# Substitutions at the interface of a minibinder and a mycobacterial hydroxylase

The target was a hydroxylase from Mycobacterium.

Target sequence: MTAPKSPAPPAATSEQLTDSVSSGVSADHPGVNELFALLAYGEVAAFYRLTDEARMAPNLRGRINMASMAAAEMNHYEVLRDSLERRGVDVVPAMTKYASALENYHRG

Starting binder sequence: MSARRRRKRRELERLIRDAQREVEDRLRSRDADDPEIYEILELIRKMLAGIAELARDADDPEELRELRRMAAELIRARDELWRFRRARRQ

Predicted starting complex, target first:
Amino acid sequence: MTAPKSPAPPAATSEQLTDSVSSGVSADHPGVNELFALLAYGEVAAFYRLTDEARMAPNLRGRINMASMAAAEMNHYEVLRDSLERRGVDVVPAMTKYASALENYHRG
Amino acid sequence: MSARRRRKRRELERLIRDAQREVEDRLRSRDADDPEIYEILELIRKMLAGIAELARDADDPEELRELRRMAAELIRARDELWRFRRARRQ
């Protein structure tokens, strides 16, 4: 599993620049920010779960394996954080809203 | 939105259903130490990355809502596997 290398830069064409048809439809930070925050929360949650498993591993090899998986989750989080920061969004407040919603969904 | 994006989204929906089925099978089998659980977790991670790729270019609110729903389902399935595995390792 590698970090996504897919460059999804806004096209260098003028098509992205013409989505000012309606100010309410601007794509600056709508649901993309919310989705990235949800995904970022998921990566951090995965990290904590794997570190808990690493702490309880019965031997050093198991501990290292879980830590390695946890590091991969943080790498994915960093990609999402960087994407949000490029859009002017502080990832931590954004994730906090989704962490609360996800906990309620899981308990439902 | 291009046909390429539509095909990728349909593929993700199919993979999500398969992953949910695999999660249910593993929970039913009660084998928390099965190494295939980590393969399912890795598959879920790849699908979440694919959702992020689609979201990066999306500007349609309905598409973003669907991507968010797919991501939440995958995160829920992943968390159920982790909870199941932790209960067995006590």

All structures and binding outcomes described here were predicted by computer rather than measured.

## Arginines of helices 2 and 3

Round 1 made the substitution Arg78Met in binder helix 3, where the arginine lay against target Gly42 and hydrogen bonded to its backbone. The predicted hold on the target was looser than that of the starting design. The variant could not be placed reliably, but methionine's inability to donate that hydrogen bond offered a likely reason.

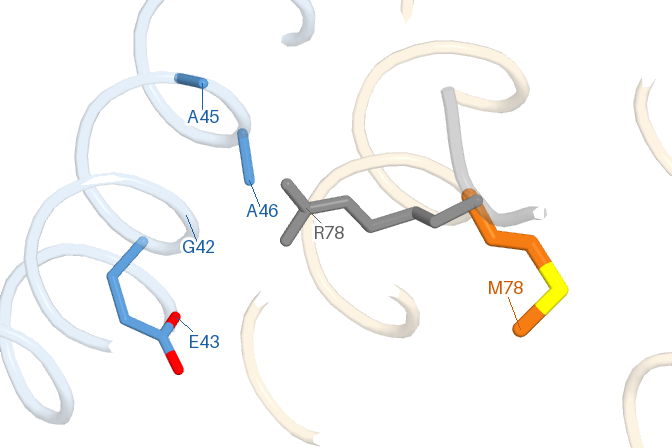
Arg78Met overlaid on the earlier pose, with the old side chain gray, the new one orange, and target Gly42, Glu43, Ala45 and Ala46 blue. Dashes in these pictures mark polar contacts in a single prediction; only those that persist from model to model count as bonds in the text.

Round 2 combined Arg56Phe, Arg78Gln and Asp79Ala. Binder Arg56 had rested on target Phe36, Arg78 had bonded to target Gly42, and Asp79 had grazed target Arg49. The modeled interaction lost strength against the current lead, still the starting design. No dependable pose emerged; losing Arg78 was a plausible cause, although the other substitutions may have contributed.

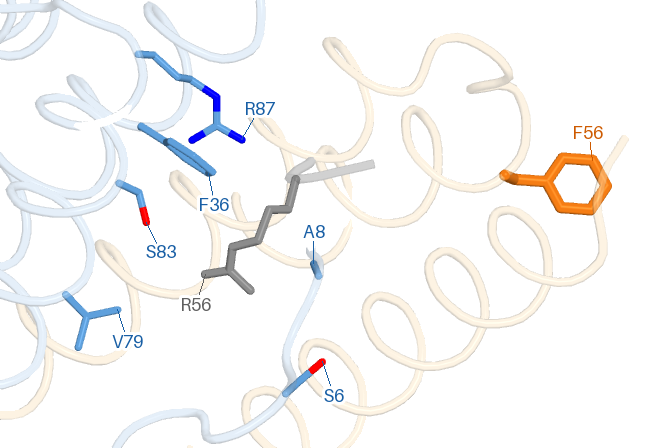
Arg56Phe overlaid on the earlier pose, with target Phe36, Val79, Ser83 and Arg87.

Round 3 tested Arg45Asn in binder helix 2, replacing a side chain that touched target His76 and formed a salt bridge with target Glu73. The modeled complex suggested little change in binding, and the substitution was not kept. Asn45 hydrogen bonded to the same glutamate, while binder Arg78 and Asp79 gained salt bridges to target Glu73 and Arg49, respectively, perhaps compensating for the lost charge pair.

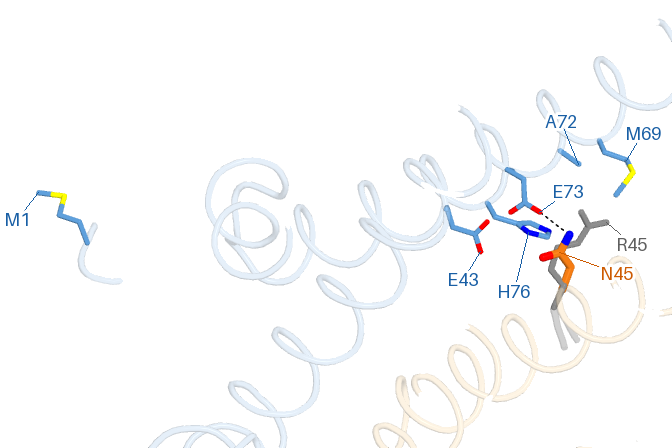
Arg45Asn with target Ala72, Glu73 and His76.

Round 4 introduced Leu67Ile, Glu73Asn and Arg78Gln into binder helix 3. The original residues had contacted target Leu35, Tyr105 (only faintly) and Gly42, respectively. The variant was predicted to engage the target less tightly than the current lead, and its placement was uncertain. Every variant lacking Arg78 had fared worse, suggesting that even glutamine, a hydrogen bond donor, lacked the necessary reach or charge.

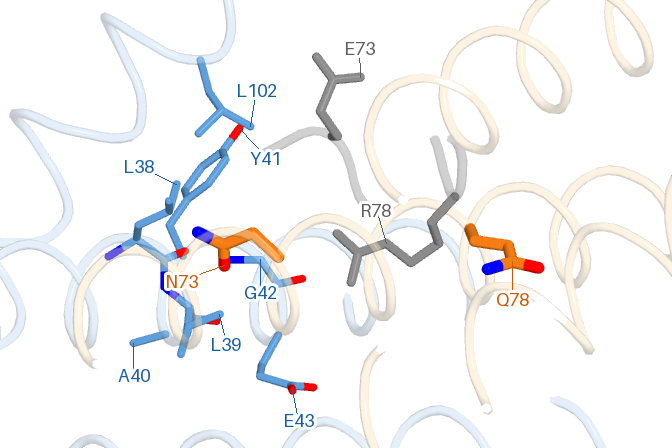
Binder Arg78Gln and Glu73Asn overlaid on the earlier pose, with target Leu38, Gly42 and Leu102.

## The face of helix 2 and the end of helix 3

Round 5 made Ala52Ser, at a helix 2 position that lightly touched target Phe36, Leu39 and Leu80. In the prediction, this rendered the binder stickier, and the variant became the current lead. Serine kept the same light contacts, but the binder shifted, bringing its Arg45 against target Ala72 and its Ala55 against target Phe36. The benefit may have come from this repositioning.

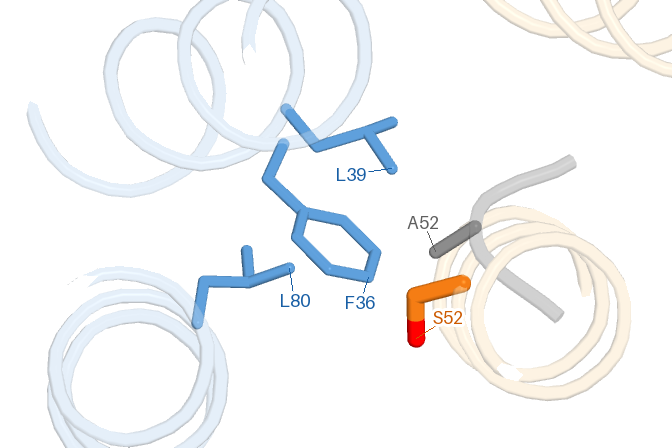
Ala52Ser with target Phe36, Leu39 and Leu80.

Round 6 combined Tyr38Glu, Ser52Gly and Ala58Ile. Binder Tyr38 had packed against target Met66 and Met69 and hydrogen bonded to target Glu53; Ser52 had its light contacts, and loop residue Ala58 had no steady partner. The set was predicted to weaken binding greatly, and it gave no reliable pose. A carboxylate would poorly replace an aromatic ring beside two methionines, and glycine can destabilize a helix, but neither effect was isolated.

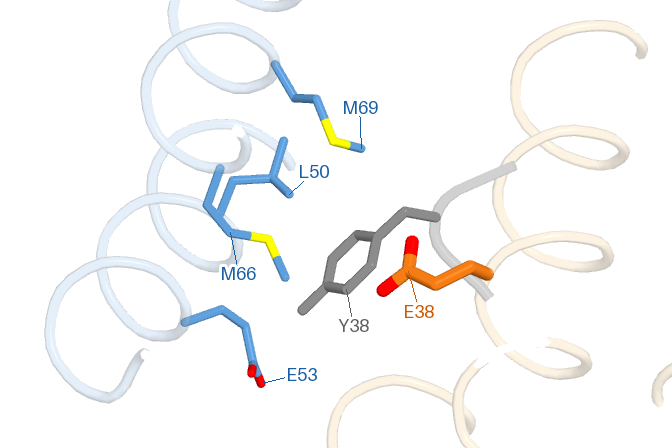
Tyr38Glu with target Leu50, Glu53, Met66 and Met69.

Round 7 paired Leu41Trp with Arg45Glu. The leucine had brushed target Met69, and the arginine had lain against target Ala72 and Glu73. The computed hold was looser than the current lead's, with no trustworthy pose. Repulsion between the new glutamate and target Glu73 was one possible cause, and crowding by tryptophan another.

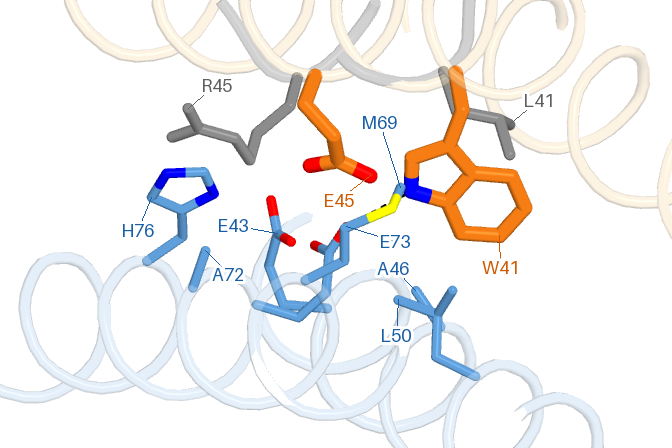
Arg45Glu and Leu41Trp with target Met69, Ala72, Glu73 and His76.

Round 8 tried Arg86His near the end of binder helix 3, where the arginine formed a salt bridge with target Asp52. The predicted interaction roughly kept the strength of the current lead, which stayed in place. Histidine only skimmed target Arg49 and Asp52, so the bridge appeared dispensable, although contacts also changed elsewhere.

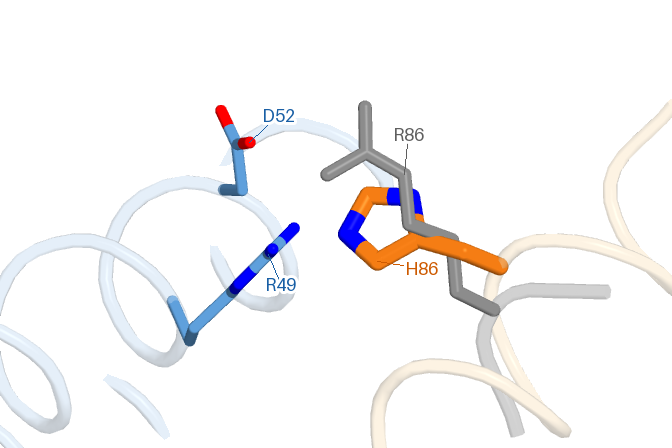
Binder Arg86His with target Arg49 and Asp52.

Round 9 brought together Arg45Leu, Ser52Asp and Pro61Leu. Binder Arg45 had contacted target Ala72 and Glu73, Ser52 had grazed target Phe36, Leu39 and Leu80, and Pro61 had no regular contact. Modeling suggested looser binding than the current lead's, without settling on a pose. Aspartate may have been costly beside those hydrophobic residues, as may the loss of a polar partner for target Glu73.

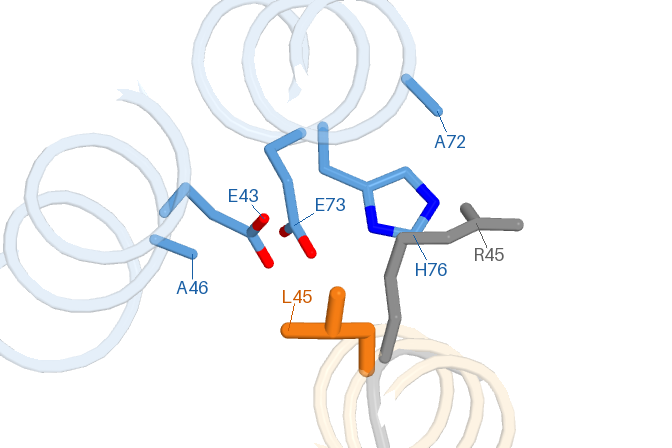
Arg45Leu overlaid on the earlier pose, with target Ala72, Glu73 and His76.

## Both ends of helix 3 and their surroundings

Round 10 combined Leu64Val and Arg83Glu. The leucine had sat against target Gly31 and Val32, whereas the arginine had no steady contact in the current lead. This binder was predicted to engage the target far more tightly, and both substitutions were carried forward.

In the shifted pose, Val64 kept the leucine's partners, Glu83 just reached target Arg49, and binder Arg68 lost its salt bridge to target Glu34. Arg83 had been near target Arg49 in the starting design, so reversing its charge may have helped, but its effect could not be separated from that of the smaller valine.

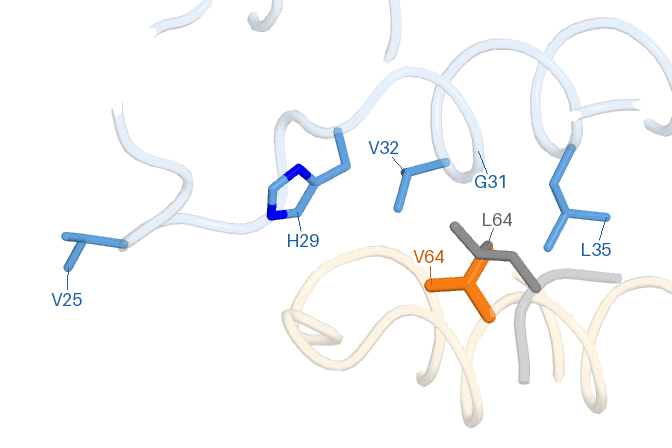
Leu64Val with target His29, Gly31, Val32 and Leu35.

Round 11 made Arg56Leu in helix 2, where the arginine now only brushed target Phe36. The modeled binder was less sticky than the current lead. Leucine packed against Phe36, and a shift in pose added contacts with target Leu35 and restored the bridge to target Glu34. These added contacts did not explain the decline.

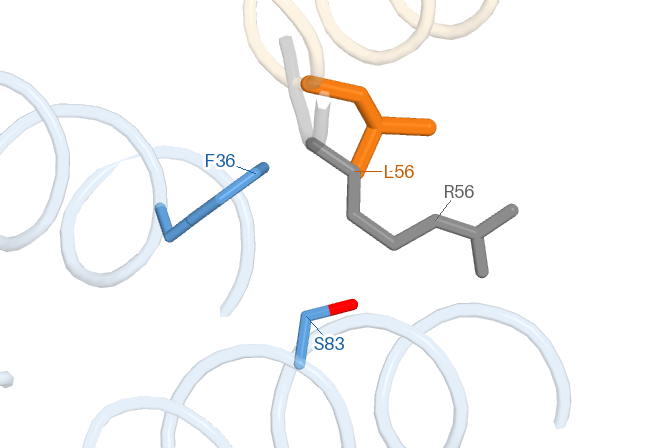
Arg56Leu with target Phe36 and Ser83.

Round 12 introduced Pro61Ser, Arg68Lys and Arg85Ala. Binder Pro61 had no stable partner, Arg68 rested on target Leu35, and Arg85 formed a salt bridge with target Glu53. The combination was predicted to weaken binding. The pose moved, Ser61 grazed target His29, and Lys68 retained the Leu35 contact while pairing with target Glu34. Ala85 held no lasting contact, making the lost Glu53 bridge a reasonable but unproven cause.

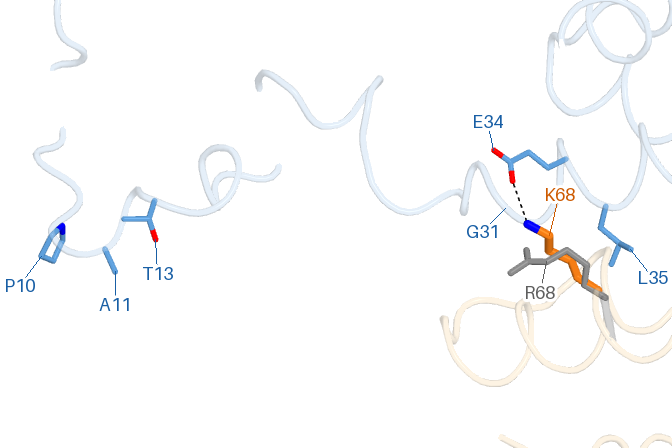
Arg68Lys with target Gly31, Glu34 and Leu35.

Round 13 combined Arg45Asn with two loop substitutions, Ala58Phe and Arg89Met. Binder Arg45 had touched target Ala72, Glu73 and His76, hydrogen bonding to the last; Ala58 had skimmed target Val32, and Arg89 had lain on target Met56. The predicted hold was far looser than the current lead's, and no reliable pose was found. Because Arg45Asn alone had been tolerated, suspicion fell on the loop substitutions, although that tolerance was seen in an earlier design.

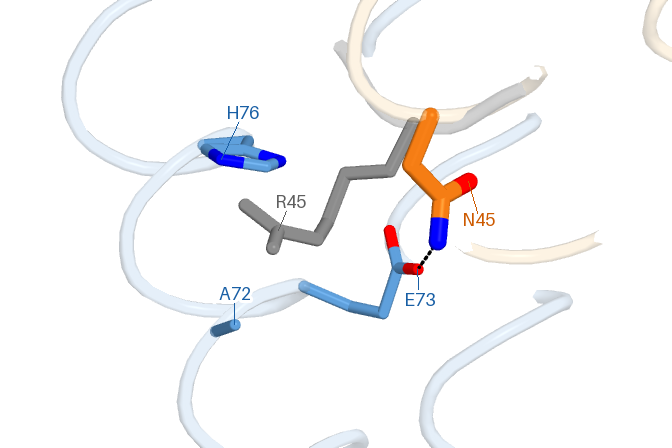
Arg45Asn with target Ala72, Glu73 and His76.

Round 14 tested Arg89Ile alone, at the loop position resting on target Met56. The computed interaction was about as strong as that of the current lead, which was retained. Isoleucine preserved the contact despite a shift in pose, suggesting that it depended on nonpolar surface more than on charge.

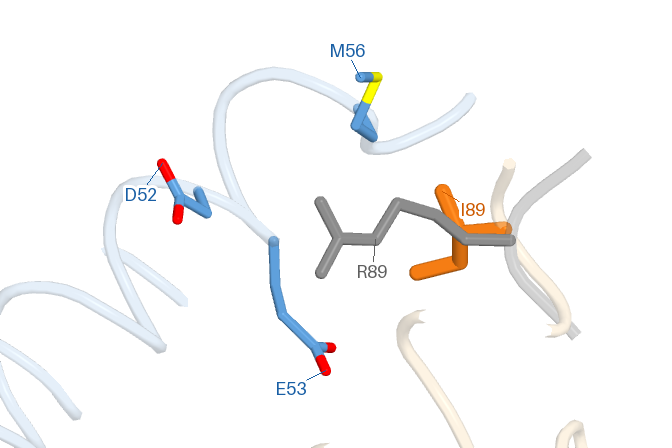
Arg89Ile with target Asp52, Glu53 and Met56.

## Around target Leu35, Leu38 and His76

Round 15 paired Ser52Ala with Arg68Val. The serine had lightly touched target Phe36, Leu39 and Leu80, and the arginine had leaned on target Leu35. Modeling suggested much looser binding than the current lead's and left the pose uncertain. Undoing the substitution from round 5 probably contributed, and the short, branched valine may also have suited the helix poorly or failed to reach Leu35.

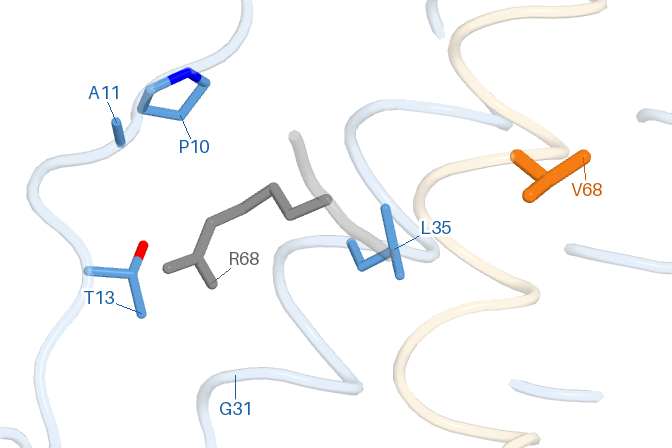
Arg68Val overlaid on the earlier pose, with target Gly31 and Leu35.

Round 16 made Glu42Arg and Ala49Arg in binder helix 2 and Ala72Leu in helix 3. The first two positions had grazed target Met69 and His76, respectively, and the third had no steady contact. The variant was predicted to engage the target more tightly and became the current lead.

As the pose shifted, binder Arg49 settled against target His76 and binder Leu72 against target Leu38, while Arg42 had no consistent partner. Replacing the alanines with longer side chains plausibly filled unused space, although no substitution was tested separately.

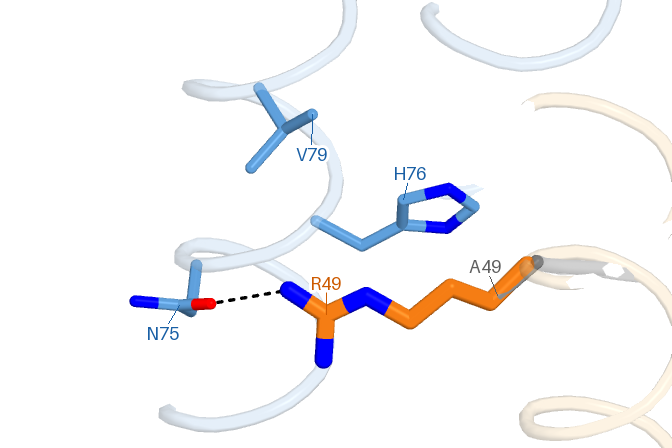
Binder Ala49Arg with target Asn75, His76 and Val79.

Round 17 combined Arg49Ser, Arg56Thr and Arg68Trp. These binder arginines had been, respectively, against target His76, near the like charge of target Arg86, and against target Leu35. The modeled binder was less sticky than the current lead. In an altered pose, Ser49 still touched His76 and Thr56 brushed target Phe36. Trp68 contacted target Glu34, Leu35 and Leu38 and hydrogen bonded to the backbone of target Gly31. The contacts gave no clear reason for the loss.

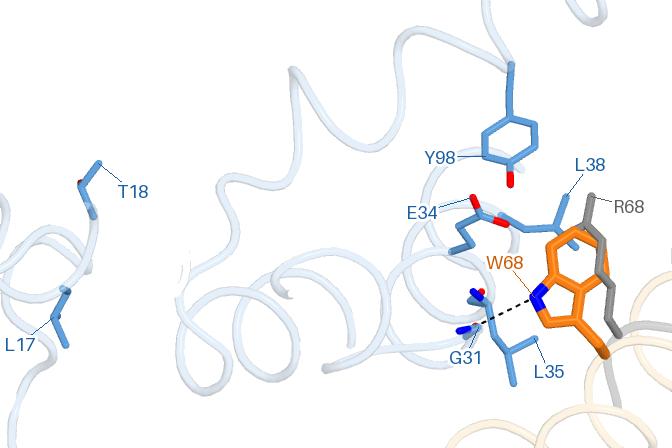
Arg68Trp with target Gly31, Glu34, Leu35 and Leu38.

Round 18 tried Ala55Gly, removing a helix 2 methyl group that rested on target Phe36. It was predicted to leave binding about the same and was not adopted. Glycine only skimmed target Val32, Leu35 and Phe36, but binder Leu67 and Arg68 gained contacts with target Leu35 and Glu34, respectively, possibly making up the difference.

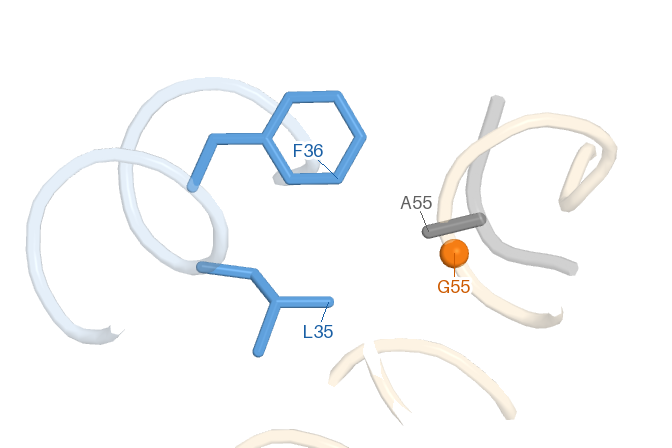
Ala55Gly with target Leu35 and Phe36.

Round 19 made Ile51Val, shortening a helix 2 side chain that just reached target Leu35. The predicted hold was neither appreciably tighter nor looser, and the current lead stood. Valine made no steady contact, suggesting that the original light touch had contributed little.

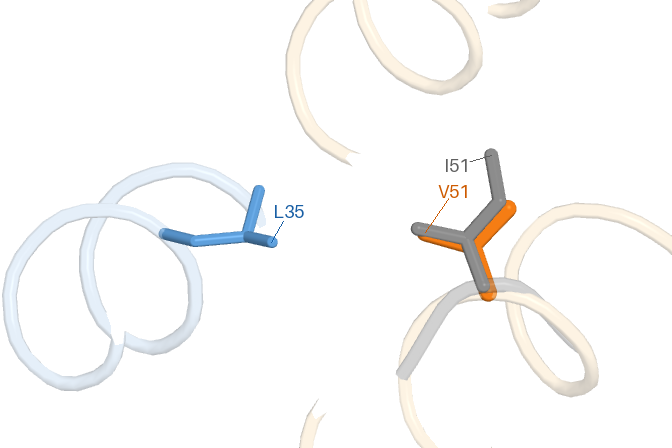
Ile51Val with target Leu35.

## The interface as a whole

The best design came from round 16 and carried Glu42Arg, Ala49Arg, Ala52Ser, Leu64Val, Ala72Leu and Arg83Glu. Its interface was modeled with confidence, and its predicted binding was far better than that of the starting design.

Final binder sequence: MSARRRRKRRELERLIRDAQREVEDRLRSRDADDPEIYEILRLIRKMLRGISELARDADDPEEVRELRRMALELIRARDELWEFRRARRQ

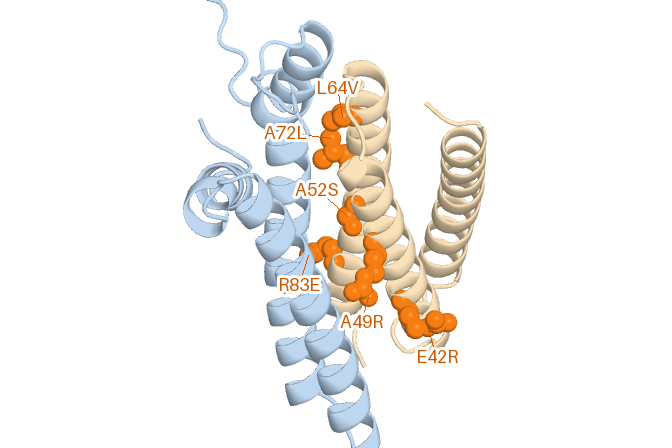
The final complex, with the target pale blue, the binder pale orange and the substituted side chains as orange spheres.

The predictions favored a binder that covered the target's nonpolar patches with aromatic or aliphatic side chains: Tyr38 on target Met66 and Met69, Val64 on target Gly31 and Val32, and Leu72 and Ile75 on target Leu38. Binder Trp82 lay on target Ala46 and Arg49, although it, like Ile75, was never varied. Serine was preferred to alanine at binder position 52.

Among the polar contacts, the clearest preference was for binder Arg78 bonding to the backbone of target Gly42. The favored design also had a hydrogen bond donor at position 45 facing target Glu73, and arginines at 49, 68 and 85 reaching target His76, Leu35 and Glu53. Support for those three arginines, and for glutamate at binder position 83, came only from combined substitutions.

The predictions argued against replacing binder Arg78 or Arg56 and, less directly, against acidic residues at binder positions 38, 45 and 52. Positions 51, 55, 86 and 89 tolerated the single substitutions tried, while added hydrophobic contact at 56 or 68 was not enough to improve predicted binding.